Edits to a minibinder against carbon monoxide dehydrogenase

The target was carbon monoxide dehydrogenase from Pseudomonadota, possibly a single domain of it.

Target sequence: MEIEKNVTLPGTPEQVWALLLDPAVMGDCVPGMESIEVVSDVEYVAVMKVKFSFISAKFKLRTKIVEQHPPTFLRSEGTGEDAAVASSLKQRSDISLAAVEGGTALGMKVKVEILGRLGTFGLSAVKTKADRLWDEFCANLGSRLAPSQAQAAG

Starting binder sequence: SSSEEEYEKAKEILLRKLTGAEAREFAAKEKELKEKGLSSQQIAFALMDDNFKKKLIEAIEELEAQQ

Modelled complex:
């Protein structure tokens, strides 16, 4: 499945870029993130909980930054698995940043493949949940860039 | 608690889709699985490997659409 998001965030591309590369910030902004471990400058292992009604999955995600052009372009690829729900995922994310009037335009393209029991719920239910998670991520990121909230977080 | 609440809501929707015979079969299977100590999630996955897969998926999707 593919998800595309475009949002305008406060701040400069350099400010948004710094947040995207900060594991503590990403741990706070990604919904359901329980932990994030830095393996290298370009590799992370995270545990993320996702819930569909009473169905709960806890994915162990391995993500690598495979291309970056600071502060305008970031490509990551990753895989995840959760044996308890007999499911796995594969993802590729492209994030682009551009200066615009009033802030930074963030474009995000995500391709996700989900295999196993969670794929059984039908693509629409899974895509809807994933779409909401990306909307929440963008909102959380924007909140950290807002001037009053940025000072409080500082 | 909230997971059990969500399961019971999905089950209510599912039961409306079942015939009387199907509802009795579901009740017997659910009872057996609960007696084994399975969680609501484990019961749902066991039912997805059984005759209730399609109707259970429909019930879950209907519940998600209401939220």

All structures and changes in binding described here were computed, not measured.

Trial 1 made A10->V in helix 1 and A44->G in helix 3, and the result was predicted to bind better than the starting design. Both alanines had rested against target F54. The larger valine kept that contact, the glycine only grazed the ring, and binder S3 gained a hydrogen bond to the F54 backbone. Shifting bulk from one helix to the other may have seated the ring better, though neither edit was tested alone. This design became the parent, the best so far and the base for further edits.

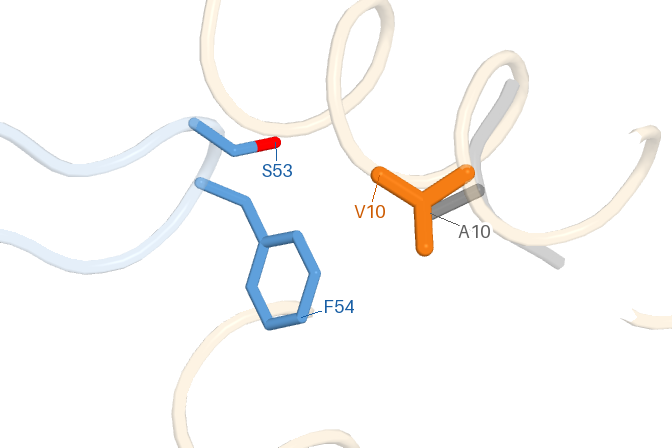
A10->V beside target S53 and F54, with the old side chain in gray, the new one in orange and target residues in blue. Here and below, any dashes link polar atoms that lie close in one sampled model; a bond that most other predictions lack is treated as absent in the text.

Trial 2 paired S3->Y in helix 1 with F45->E in helix 3 and was predicted to bind worse than the parent. Binder S3 had bonded to the target F54 backbone, while F45 lay against target I55, V85 and R117. The variant could not be placed reliably, so its contacts were unknown. A carboxylate probably suited that largely nonpolar patch poorly, even with an arginine nearby, but the bulky tyrosine may also have contributed.

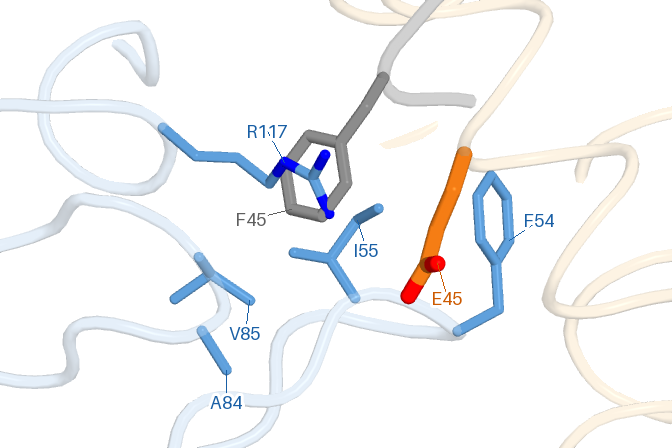
F45->E with target F54, I55, A84, V85 and R117.

Trial 3 combined V10->L with F45->Y, and predicted binding was worse. Binder V10 had touched target F54, and F45 had covered target I55, V85 and R117. No dependable arrangement emerged for the variant. Both edits enlarged a side chain, and tyrosine also added a polar hydroxyl, so one or both sites may have been too snug for them. The parent was kept.

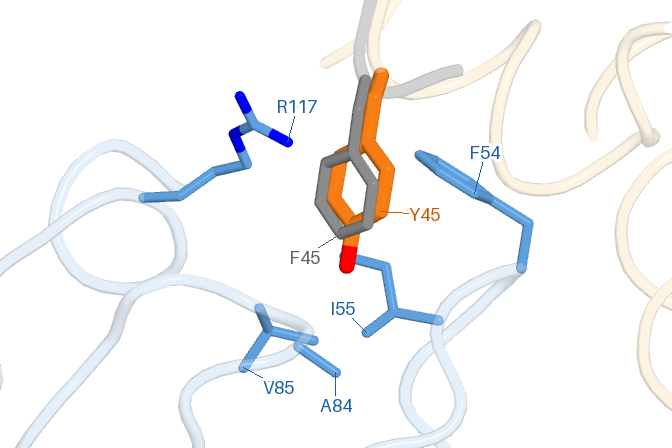
F45->Y among target F54, I55, A84, V85 and R117.

Trial 4 made the single edit E64->A in helix 4, giving a design predicted to bind far better. The glutamate had hydrogen bonded to the backbone of target S53 and, through its own backbone, to target R132. Alanine only brushed target A125. Elsewhere, binder F45 gained contact with target L118 and a bond from its backbone to target R117, and binder I57 reached target L123. Binder S2, I60 and E61 lost, respectively, a hydrogen bond to target K51 and packing against target F121 and A125. The gain seemed to come from this resettling of the interface more than from alanine's own contact. The variant became the parent.

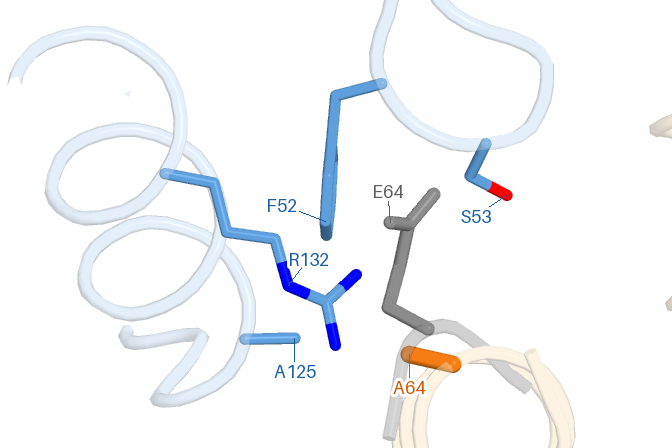
E64->A with target F52, S53, A125 and R132.

Trial 5 tried E61->M in helix 4 and was predicted to bind far worse. In this parent, E61 lay against target L123 and hydrogen bonded to the side chain of target S124 and the backbone of S124 and A125. Methionine could not replace those bonds, which plausibly mattered in this particular arrangement of helix 4. The variant had no trustworthy placement and was dropped.

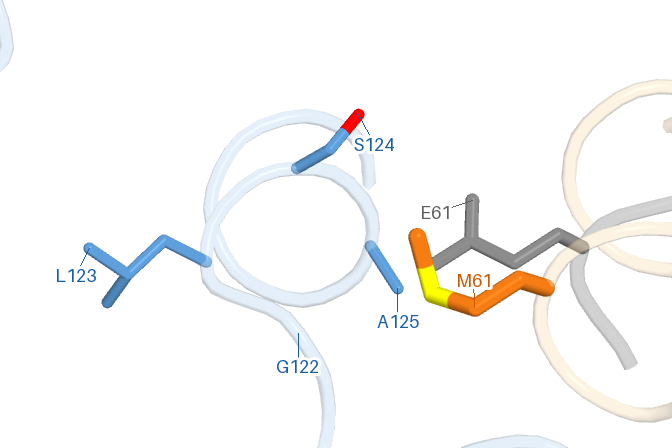
E61->M beside target G122, L123, S124 and A125.

Trial 6 brought together E6->Q, Y7->F, F45->Y and E61->L. The design was predicted to bind far worse and was not kept. In helix 1, E6 had leaned on target S53 and F54, and Y7 had skimmed F54. Binder F45 had spanned target I55, V85, R117, L118 and F121, while E61 bonded to target S124 and A125. The new contacts were unresolved. Tyrosine at 45 and a nonpolar residue at 61 had each appeared in an earlier loss, making them suspects without isolating either.

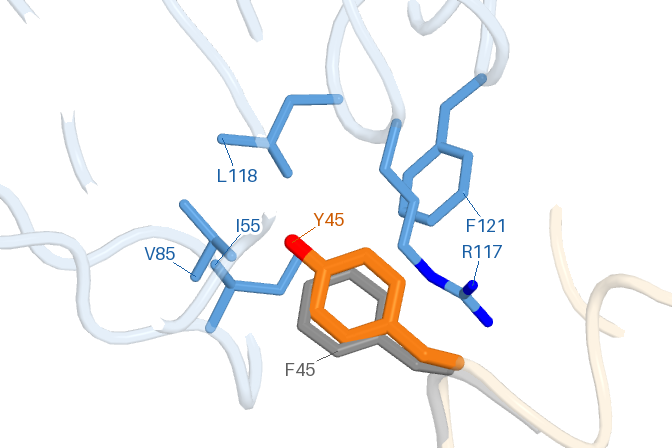
F45->Y, with the variant laid onto the parent's pose, near target I55, V85, R117, L118 and F121.

Trial 7 changed only I60->T in helix 4, and the model predicted worse binding. Isoleucine had sat against target F52, F54 and L123, whereas threonine met target F121 instead. Binder F45 also lost target L118 and F121, and binder I57 lost target L123. The smaller, more polar side chain apparently filled this hydrophobic site less well and loosened the packing around it, so I60 stayed.

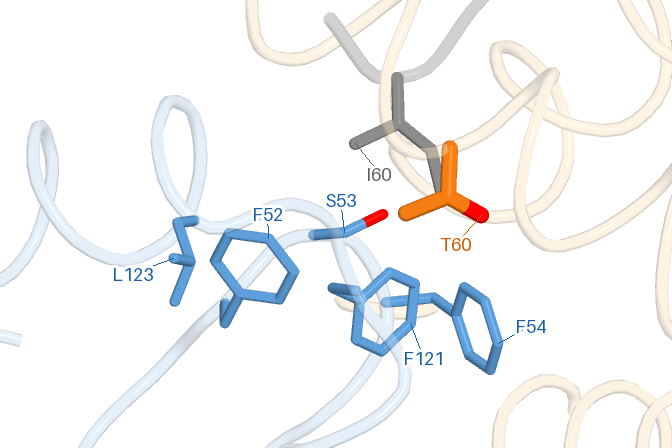
I60->T among target F52, S53, F54, F121 and L123.

Trial 8 joined S40->I in helix 3 to K53->R in helix 4 and was predicted to bind far worse. Both positions went from glancing to fuller contact, I40 with target F54 and R53 with target T120. Binder V10 also gained packing against target F54, and I60 against target F121. However, the F45 backbone lost its bond to target R117, I57 lost target L123, and I60 lost target F52. Closer contact at the edited sites may have cost more valuable contacts elsewhere. The parent stood.

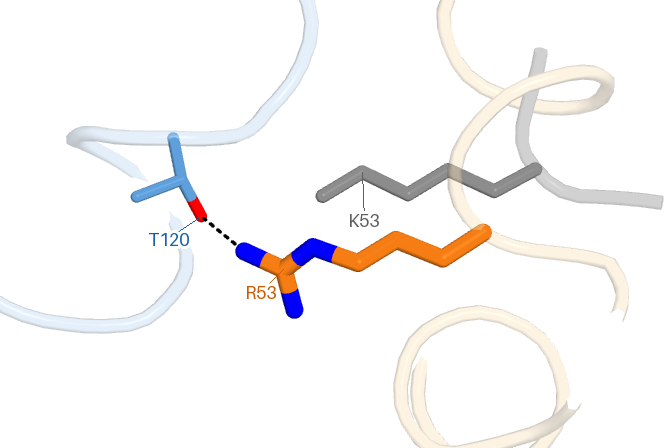
K53->R next to target T120.

Trial 9 made G44->Q, which left the design predicted to bind far worse. Glycine had made only faint contact with target F54, and no reliable complex was obtained with glutamine. A long polar side chain probably crowded the space used by the target ring, which had been compatible with alanine or glycine. G44 was retained.

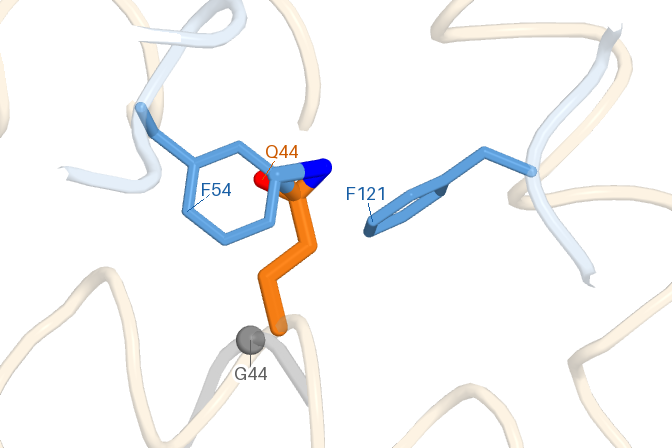
G44->Q with target F54 and F121.

Trial 10 reworked helix 4 with K53->R, I57->V, E61->M and A64->E, and the combination was predicted to bind better. Binder R53, like the lysine, scarcely reached target T120, and position 57 traded target L123 for F121. M61 gave up the glutamate's hydrogen bonds and settled against target F52, A125 and T128. The restored E64 touched target F52, bonded to the S53 backbone, formed salt bridges with K129 and R132, and bonded to R132 through its own backbone. Binder E6 gained a salt bridge with target K51, and V10 and I60 gained packing against target F54 and F121 respectively. Binder F45 lost target F121 and its backbone bond to R117.

This design became the parent, even though E61->M alone had fared badly and removing E64 had earlier helped. The positions appeared to depend on one another: methionine may have found a useful nonpolar site once E64 held the helix against the target's basic residues. No single edit could be credited.

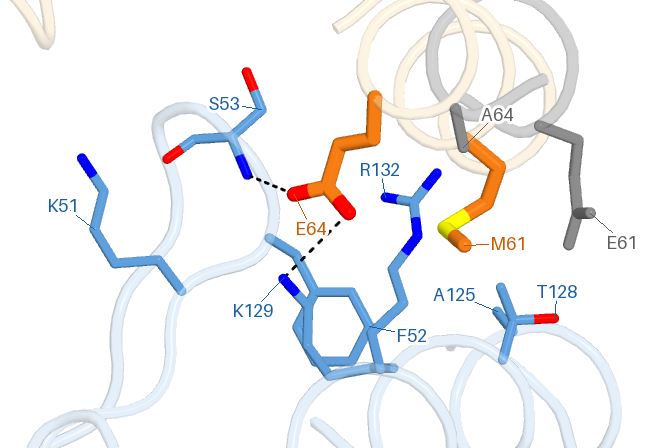
E61->M and A64->E with target F52, S53, A125, T128, K129 and R132.

Trial 11 made E6->A and Y7->E in helix 1, along with L63->F and A65->K in helix 4. Predicted binding was far worse, and the edits were discarded. Binder E6 had paired with target K51, packed against S53 and F54, and bonded to the F54 backbone, while Y7 also lay against F54. Binder L63 and A65 had only grazed target S53 and R132 respectively. The variant's placement was uncertain, but the helix 1 edits had more contact to lose and seemed the likelier cause.

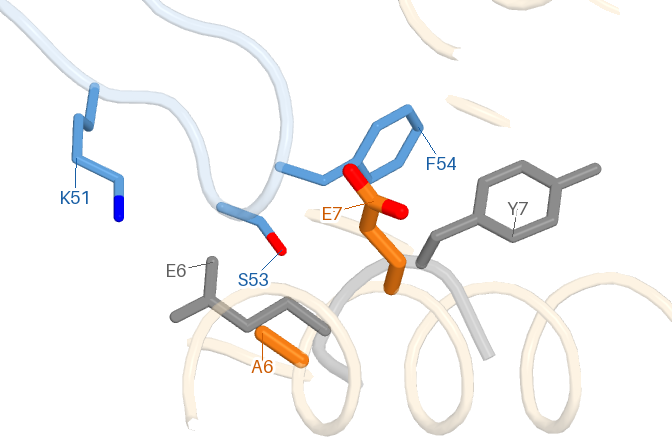
E6->A and Y7->E, overlaid on the parent's pose, beside target K51, S53 and F54.

Trial 12, carrying M48->Q in helix 3 and E64->K, was predicted to bind far worse. Binder M48 had covered target F121, and E64 had bridged to target K129 and R132. Lysine would face like charges there, and glutamine would offer the phenyl ring a more polar partner. Either could explain the loss, although no credible complex was available to check. The parent was unchanged.

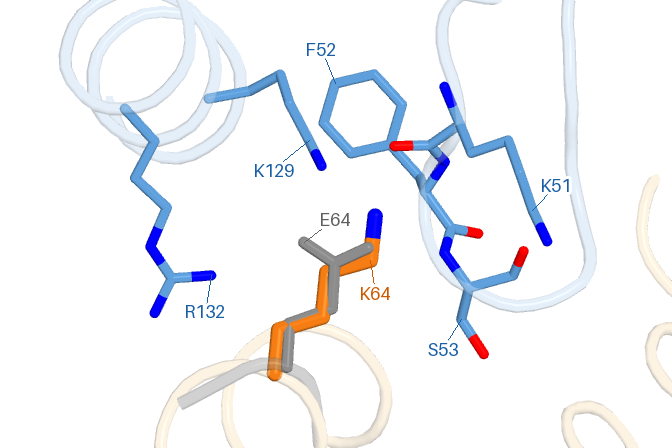
E64->K, overlaid on the parent's pose, with target K51, F52, S53, K129 and R132.

Trial 13 coupled Q41->T in helix 3 with E64->L, and this variant was predicted to bind far worse. Binder Q41 had rested on target I55 and bonded to the S56 backbone, which the shorter threonine might not reach. Leucine at 64 might still touch target F52, but could not form salt bridges with K129 and R132. The new contacts could not be established, and neither edit was kept.

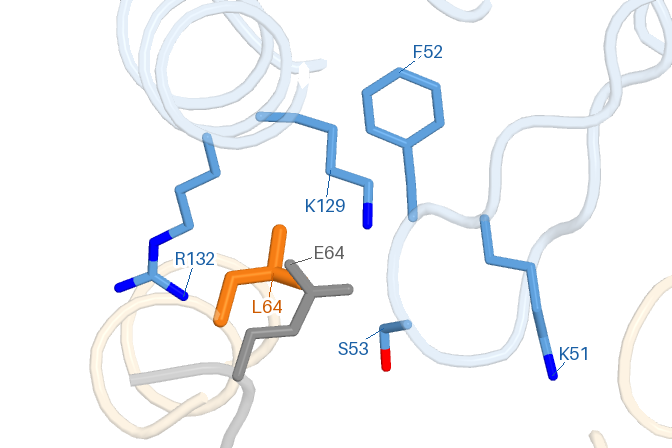
E64->L near target K51, F52, S53, K129 and R132.

Trial 14 introduced Q41->V, D49->K, I60->L and A65->L, for a design predicted to bind far worse. In helix 3, valine removed the amide that had bonded to target S56, and lysine reversed the charge that had paired with target R117. Leucine at 60 changed the shape presented to target F52, F54 and F121, while A65 had hardly touched target R132. Without a reliable structure, the loss could not be divided among the edits. The parent remained.

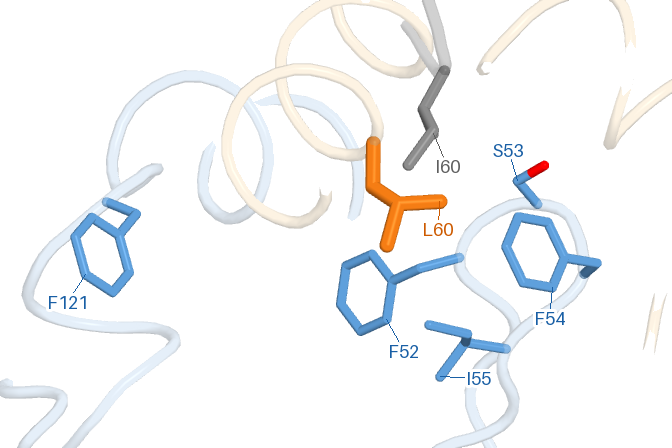
I60->L among target F52, S53, F54, I55 and F121.

Trial 15 comprised Q41->H, I60->V, E64->S and A65->G, and the prediction was for far worse binding. The variant found no convincing position on the target and was set aside. Histidine may have missed the bond from Q41 to target S56, valine offered less bulk to target F52, F54 and F121, and serine lacked the charge for target K129 and R132. Glycine may also have made helix 4 less stable.

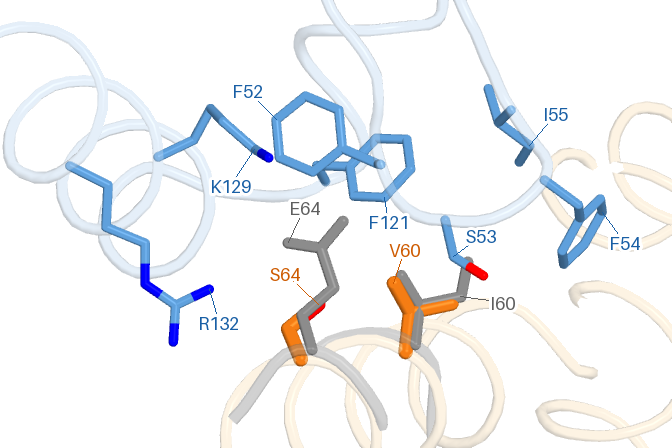
I60->V and E64->S, laid onto the parent's pose, with target F52, S53, F54, F121, K129 and R132.

Trial 16 tested F45->H with I60->R and was predicted to bind far worse. Binder F45 had contacted target I55, V85, R117 and L118, and I60 had nestled among target F52, F54 and F121. The variant's geometry was unresolved, but burying a polar ring and a charged group on these mostly hydrophobic surfaces would probably be costly. Both parent residues stayed.

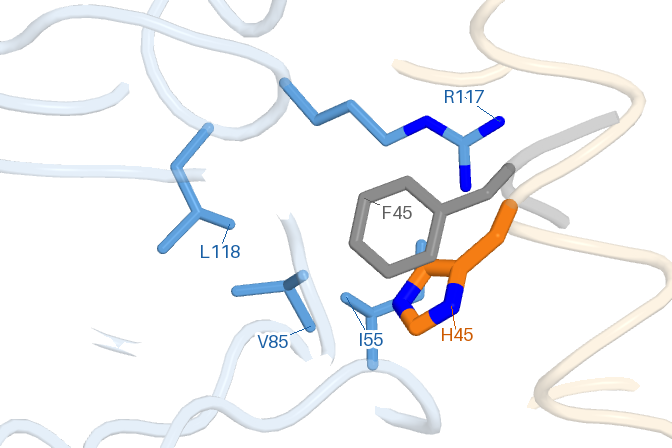
F45->H, laid onto the parent's pose, beside target I55, V85, R117 and L118.

Trial 17 made V10->R and R53->I, after which predicted binding was far worse. Binder V10 had pressed against target F54, whereas binder R53 had only skimmed target T120. No secure placement was found. A long charged side chain beside the F54 ring seemed the likelier problem, although the edits were not separated. Neither was carried forward.

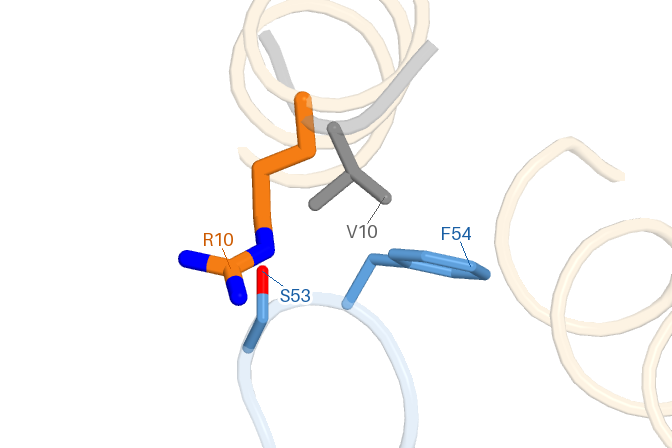
V10->R, overlaid on the parent's pose, near target S53 and F54.

Trial 18 combined S3->P at the start of helix 1 with N51->H in a binder loop, and the design was predicted to bind better. Proline, like the serine in this parent, only brushed target F54, and neither residue at 51 kept a steady contact with the target. Binder E6 gained a hydrogen bond to target S53. Proline may have steadied the start of the helix, but the contacts did little to explain the gain or assign it to either edit. Both were kept.

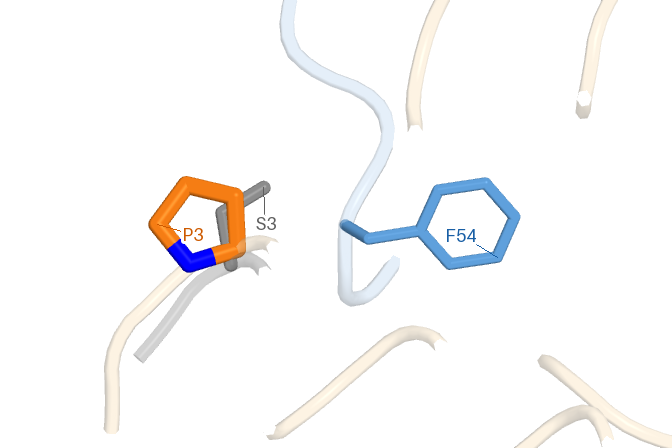
S3->P beside target F54.

The design from trial 18 was the best overall and was predicted to bind far better than the start. It carried S3->P, A10->V, A44->G, N51->H, K53->R, I57->V and E61->M, with the original glutamate back at position 64.

Final binder sequence: SSPEEEYEKVKEILLRKLTGAEAREFAAKEKELKEKGLSSQQIGFALMDDHFRKKLVEAIMELEAQQ

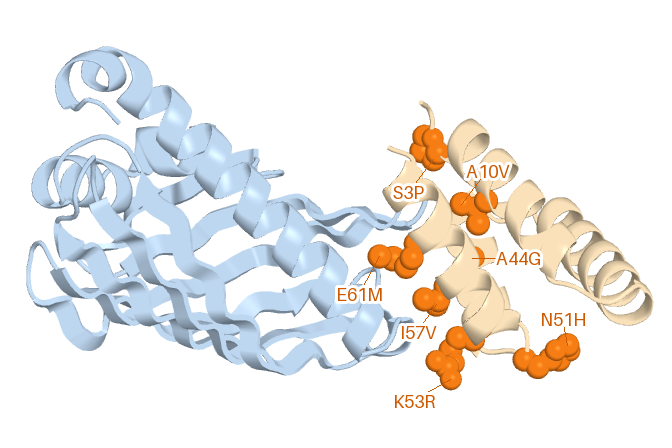
The whole final complex, with the target in pale blue, the binder in pale orange and side chains that differ from the start as orange spheres.

The predictions favored a binder that fitted nonpolar side chains closely around target F52, F54 and F121. Binder Y7 and a compact V10 met F54, with a very small residue at 44 apparently leaving room for it. Isoleucine at 60 reached each of these rings, M48 and V57 covered F121, and phenylalanine at 45 lay across target I55, V85 and R117. Methionine at 61, against target F52, A125 and T128, was favored only alongside the other helix 4 edits.

Around that core, the predictions favored complementary polar groups: acidic E6 facing target K51, acidic D49 facing target R117, and the amide of Q41 reaching the target S56 backbone. Position 64 depended on its neighbors. Alanine was preferred with E61, while the best design paired M61 with a glutamate facing target K129 and R132. Designs fared worse with polar or charged replacements at 45 or 60, larger residues at 10 or 44, reversed charge at 49 or 64, or altered residues at 6, 7 or 41. Most of those edits came in groups, so the clearest ones to avoid were those tested alone: G44->Q, I60->T and an unaccompanied E61->M.